# Designing a minibinder against a Nudix hydrolase domain-containing protein

The target is a Nudix hydrolase domain-containing protein from a Planctomycetota bacterium.

Target sequence: MPLHRRGSEVETMVLHHKVRVFVFRYEEQQPHFLLLRHQPRLESRLGPVHGTVGMGEQLQEAVLREVTEETGLQHPSHLIDLEHFERLCFGDEGVVEWEFGYQTLGHGSVIVPGPQVAETIWANFDRAFRSLEFSQDREALIRLQMRLRA

Starting binder: MSREERLIRLLRELRRFLRKVFPGNPRKRRFSRSGIRSLQRMVRSGRDSAESIARKLRFMLYYLSDYMTRREERALQRIIRKIIRVARE

The predicted pose of the binder on its target:
Amino acid sequence: MPLHRRGSEVETMVLHHKVRVFVFRYEEQQPHFLLLRHQPRLESRLGPVHGTVGMGEQLQEAVLREVTEETGLQHPSHLIDLEHFERLCFGDEGVVEWEFGYQTLGHGSVIVPGPQVAETIWANFDRAFRSLEFSQDREALIRLQMRLRA
Amino acid sequence: MSREERLIRLLRELRRFLRKVFPGNPRKRRFSRSGIRSLQRMVRSGRDSAESIARKLRFMLYYLSDYMTRREERALQRIIRKIIRVARE
């Protein structure tokens, strides 16, 4: 049943779902975070794993698929739902971006960059925080760090 | 010319470009018009930030990129980079 024929922008809003995933591992008892530089479409900046949630796909399924596609990693030791999302709208379309932490074990953390990934680095919290372009990503990293220290 | 005036002018340029790319696609034209006019209102009211503009234009680019040629996409990227540069001033 179409809901988009009423002439109101609210009445025709279509929402896409995405995940943003901070992959991390412990090195000498401190968390280190994986930052990725994707192939540039606009600006080439470091950020987390991200991607679209497929039709019929659960959020956790999308997290696992996207991490594997971008990094080659499988079998997280811990998957953390940060219980937070950000919404962004443009015209009659929008996106909801869900935030997760993804723990990998140090000995299993060999990164095999996917075709959309130009570069990866492991960074401690301070470097990761300063390297992230958007405040949304910096705030998400804080949320993850708080969960890891709890 | 003020930051506001430059942004409004560039957003108008963006809209003209997209009309040429999608002459017979009412969904893409509506999407583009509505989104760009909303950005112009945000700028005129002083509610914009460089980050908010960049995020919305990046979303627009990713949404439209599957429906345009590489040549058109590169031209779109050039316009978007100009807008983001001005937004950061």

All structures and binding effects here are computed predictions, not measurements.

## R58D

Binder R58, on helix 3, forms a salt bridge with target E133 and packs against F134. The predicted binding call for R58D is a gain, making this variant the current lead. D58 rests against target L42, and an acid may suit the neighboring R41 better than arginine does.

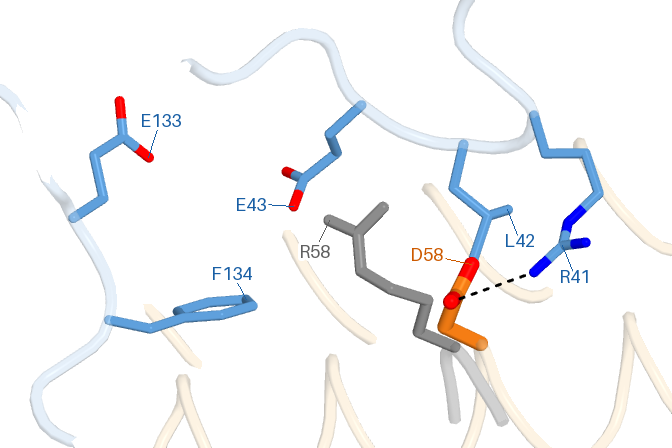
R58D near target R41, L42, E133 and F134, with the old side chain gray, the new one orange and target residues blue. Here and below, any dashes link polar atoms that lie close in one sampled model; the description keeps to bonds found in a majority of the models.

## G35L/L39I

On binder helix 2, G35 grazes target F90 and G91, while L39 packs against F90. Given G35L/L39I, the variant is expected to fall far short of the current lead. No reliable bound arrangement emerges, so contacts cannot explain the result or single out either mutation.

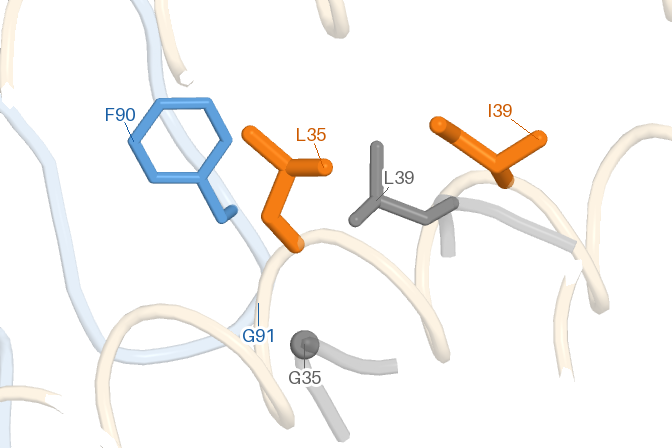
G35L/L39I beside target F90 and G91.

## Q77V

Binder Q77, on helix 4, hydrogen-bonds to the backbone of target R41 and touches L42. Q77V seems not to matter for predicted binding, and Q77 stays. Valine keeps the L42 contact, suggesting that the hydrogen bond is dispensable.

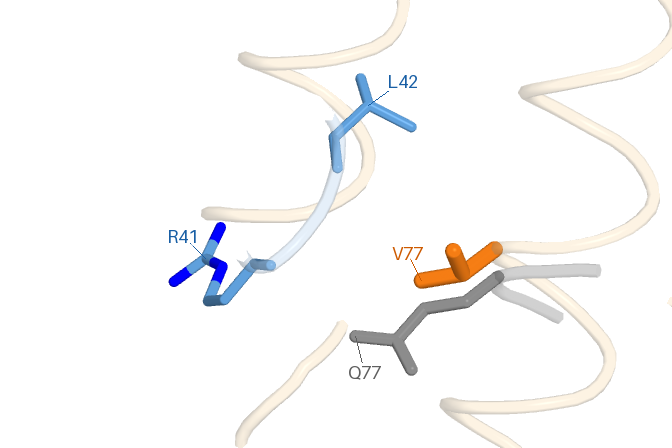
Q77V beside target R41 and L42.

## R55I/Y63L

On binder helix 3, R55 lies against target L88 and F134 and hydrogen-bonds to Q136. Y63 touches target H16 and hydrogen-bonds to E93. The complex bearing R55I/Y63L is likely tighter, and this variant becomes the current lead.

Both replacements keep the packing without the hydrogen bonds, while binder E51 gains a bond to the target's Q136 backbone. Isoleucine plausibly suits the greasy L88 and F134 better than a charged residue, though neither mutation is tested alone.

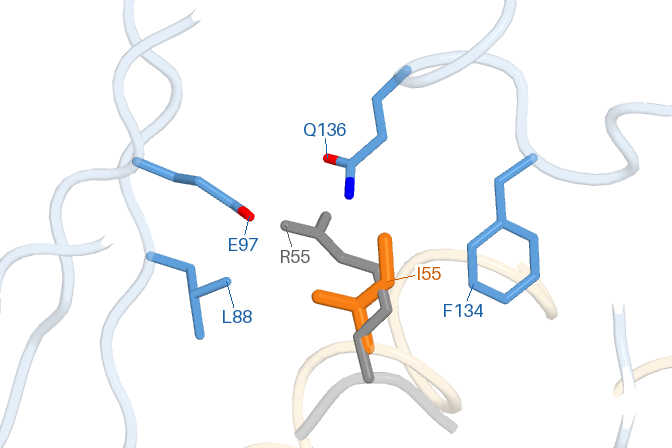
R55I among target L88, E97, F134 and Q136.

## S38Q/Y62E

Binder S38, on helix 2, has no stable target contact, and Y62, on helix 3, hydrogen-bonds to target T52. The predicted binding call for S38Q/Y62E is a gain, and both mutations join the current lead.

Q38 only brushes target C89, F90 and G91, whereas E62 forms a salt bridge with K18 and packs against R41. Matching an acid to these basic residues is an appealing explanation, but Q38 may also contribute.

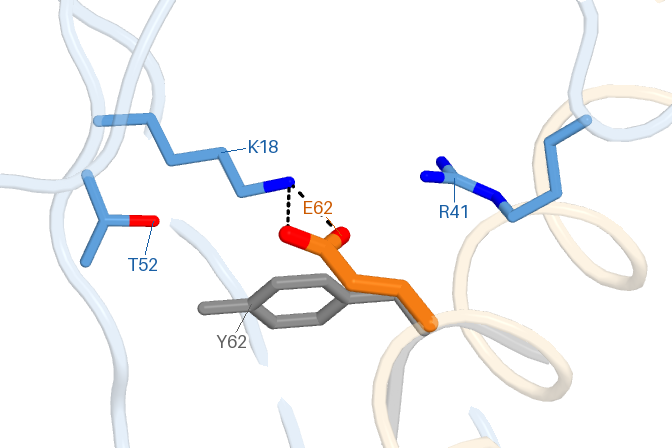
Y62E near target K18, R41 and T52.

## S32R/G35D

Binder S32 and G35 both skim target F90, with G35 also near G91. Given S32R/G35D, the variant is expected to bind far more weakly than the current lead.

R32 gains a salt bridge with target D92, and D35 contacts F90 and the G91 backbone. However, binder F31, I55 and F59 each lose some packing, so the new contacts may come at the cost of the overall fit.

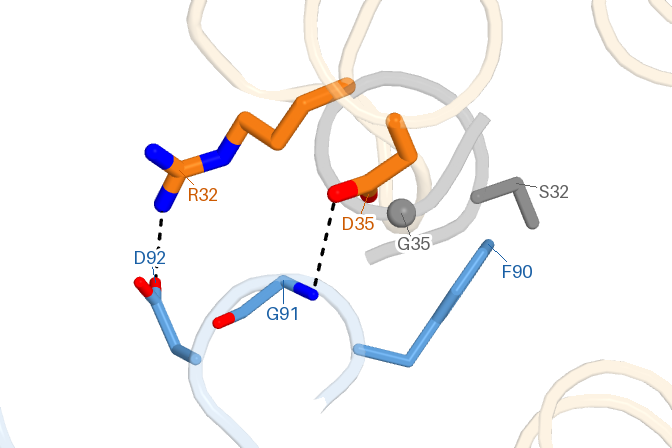
S32R/G35D beside target F90, G91 and D92.

## F59A/E62V

Binder F59, on helix 3, nestles among target H16, L88, F90, E93, G94 and V95, while E62 pairs with K18. F59A/E62V seems to hurt predicted binding severely.

A59 scarcely reaches target L88 and V95, and V62 trades the salt bridge for contact with V95. Emptying the ring's pocket and removing a charge pair could each be costly.

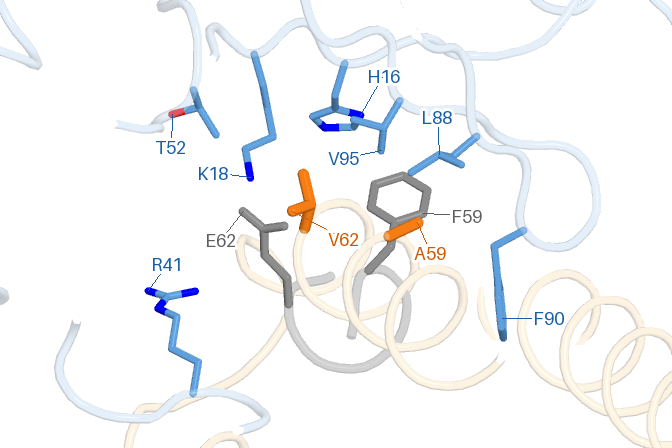
F59A/E62V among target H16, K18, R41, L88, F90 and V95.

## L39G

Binder L39 packs against target F90. The complex bearing L39G is likely much looser than with the current lead. Glycine makes no lasting contact, and binder K56 loses its bond to the target's C89 backbone. Leucine probably helps bury F90, and glycine may also destabilize helix 2.

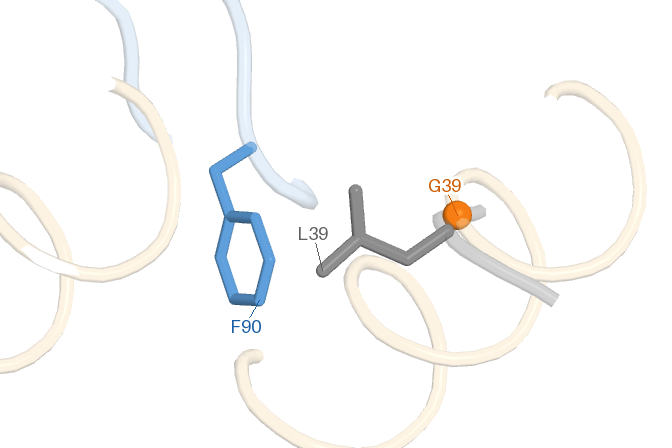
L39G beside target F90.

## K56Q

Binder K56, on helix 3, hydrogen-bonds to the backbone of target C89. The predicted binding call for K56Q is a loss. Glutamine only grazes target L88, C89 and F90, perhaps because it is too short to reach the backbone as lysine does.

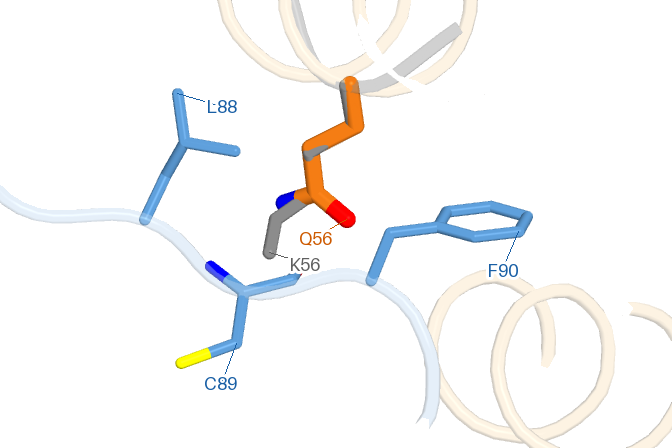
K56Q beside target L88, C89 and F90.

## G35W/I55Y

Binder G35 sits lightly against target F90 and G91, and I55 packs against L88, F134 and Q136. Given G35W/I55Y, the variant is expected to trail the current lead by a wide margin.

W35 contacts target L88 and F90, while Y55 leaves L88 and hydrogen-bonds to E97. Binder L39 loses F90, suggesting that the added bulk displaces useful packing, though either ring could be responsible.

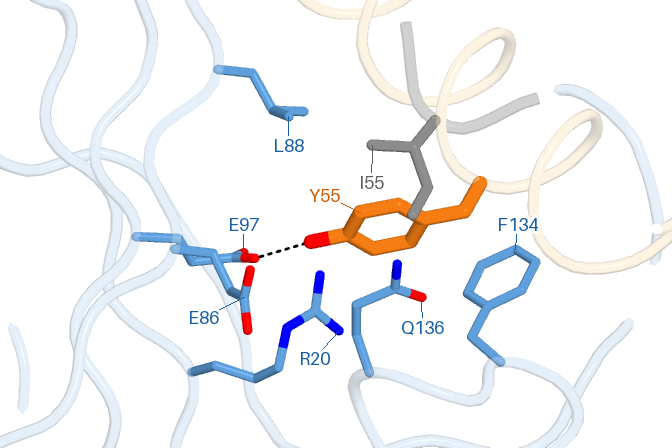
I55Y among target L88, E97, F134 and Q136.

## F31K/Q77V

Binder F31, on helix 2, packs against target F90 and E93, while Q77 contacts R41 and L42. F31K/Q77V seems to hurt predicted binding.

K31 touches target D92 and forms a salt bridge with E93, but both it and binder L39 lose F90. Since Q77V alone was about neutral in an earlier lead, F31K is the likelier cause. An exposed salt bridge may poorly replace aromatic packing.

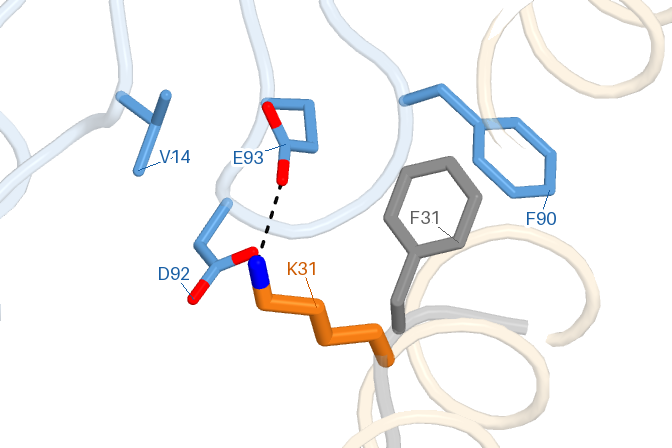
F31K near target F90, D92 and E93.

## E51K

Binder E51, on helix 3, packs against target F134 and S135 and hydrogen-bonds to the S135 side chain and the S135 and Q136 backbone. The complex bearing E51K is likely far looser.

K51 merely brushes target E133. A carboxylate can accept hydrogen bonds from backbone amides at the start of a target helix, as E51 probably does here, and lysine cannot.

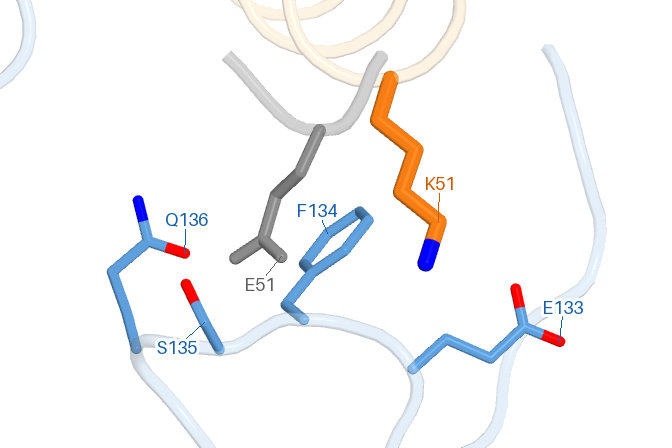
E51K near target E133, F134, S135 and Q136.

## R81E

Binder R81, on helix 4, hydrogen-bonds to the backbone of target R41 and L42 and packs against L42. The predicted binding call for R81E is a loss. E81 hardly reaches L42. Although target R41 is positive, the partners here are probably backbone carbonyls, which need a donor such as arginine.

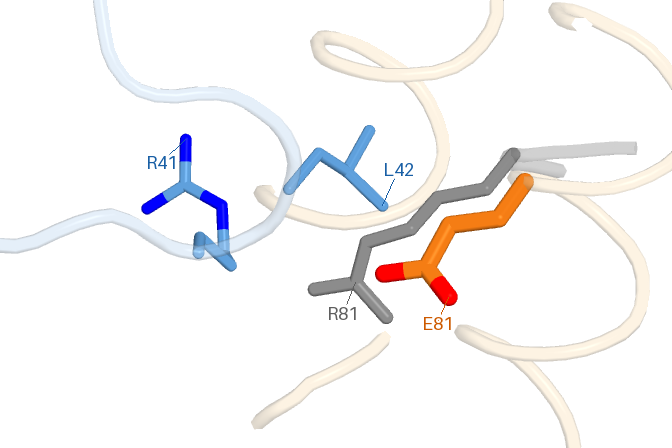
R81E beside target R41 and L42.

## G35M/L61F

Binder G35 skims target F90 and G91, while L61, on helix 3, packs against R41 and L42. Given G35M/L61F, the variant is expected to fall well below the current lead in binding.

F61 keeps leucine's partners and M35 contacts target F90. Yet binder L39 loses F90, K56 loses its C89 bond, and D58 loses a salt bridge it makes with R41 in the current lead. Crowding at either site is plausible.

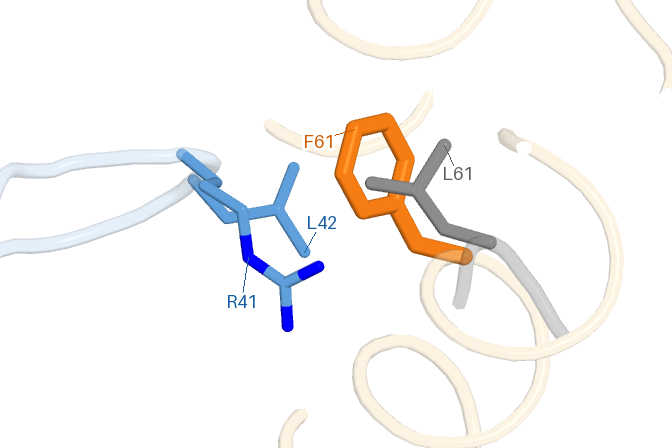
L61F beside target R41 and L42.

## E51R/I55T

Binder E51 hydrogen-bonds to target S135 and Q136, and I55 covers L88, F134 and Q136. E51R/I55T seems to weaken predicted binding greatly.

R51 bonds instead to the backbone of target E133 and sits near the like-charged R138, while T55 retains only L88. The result echoes E51K, although the reduced packing at position 55 may contribute too.

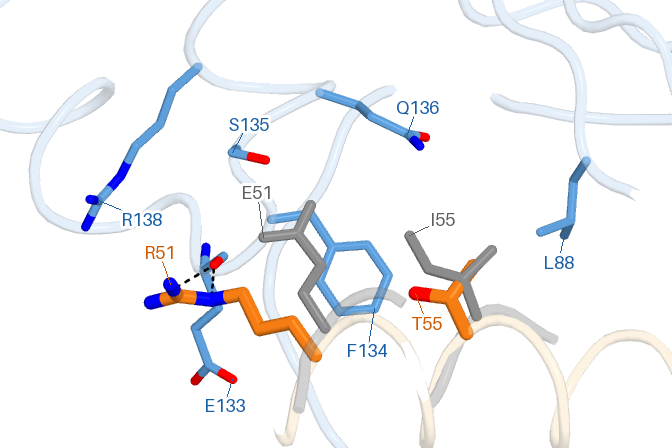
E51R/I55T among target L88, E133, F134, S135, Q136 and R138.

## L57M/F59Y

On binder helix 3, L57 grazes target L42 and F90, and F59 fills the pocket between H16, F90 and V95. The complex bearing L57M/F59Y is likely much looser than with the current lead.

M57 remains peripheral. Y59 hydrogen-bonds to the backbone of target G94 but loses H16 and E93. The hydroxyl may shift the ring in a snug pocket, though an effect of M57 cannot be excluded.

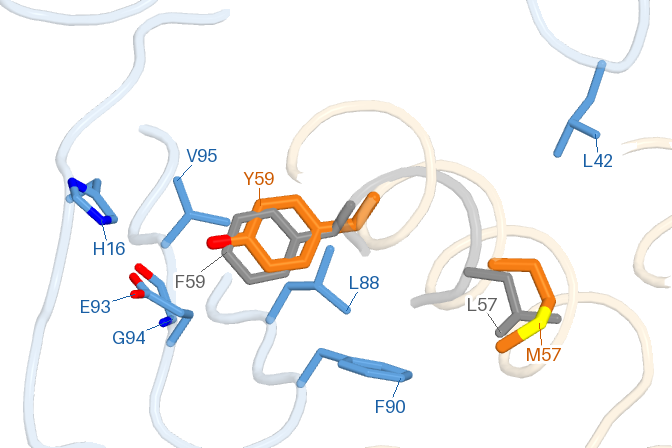
L57M/F59Y near target H16, L42, L88, F90, G94 and V95.

## The final design

The best design overall carries S38Q/R55I/R58D/Y62E/Y63L. It is predicted to bind far better than the starting binder, with a confidently modelled interface.

Final binder: MSREERLIRLLRELRRFLRKVFPGNPRKRRFSRSGIRQLQRMVRSGRDSAESIAIKLDFMLELLSDYMTRREERALQRIIRKIIRVARE

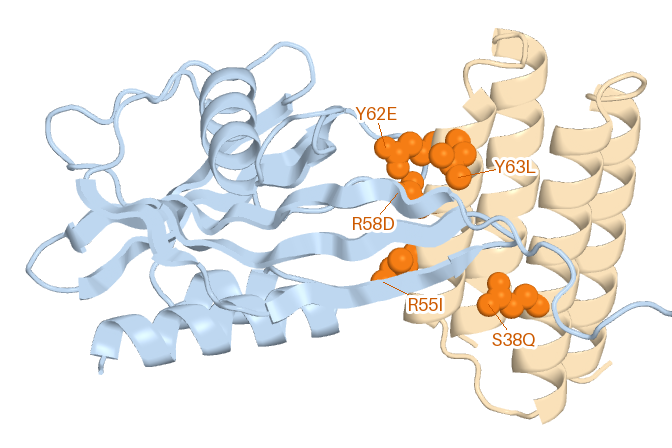
The final complex, with the target pale blue, the binder pale orange and side chains that differ from the start as orange spheres.

## What this target wants

The predictions favor a hydrophobic center around target L88, F90 and V95. Binder F59 fills the pocket, F31, L39 and M60 cover F90, and I55 spans L88 and F134. Binder L61 and I80 add packing on target L42.

Around that center, the predictions favor acids at binder positions 58 and 62, facing target R41 and K18, and glutamate at 51, facing S135 and Q136. Long hydrogen-bond donors suit binder positions 56 and 81, where they reach the target backbone. Leucine is accepted at 63, and 77 tolerates valine.

The predictions argue against a positive charge at binder position 51, an acid at 81, and stripping hydrophobic side chains from around target F90. Every variant that replaces binder G35 or F59 fares much worse, although always alongside another mutation. New salt bridges and hydrogen bonds seem to offer little when they disturb the central packing.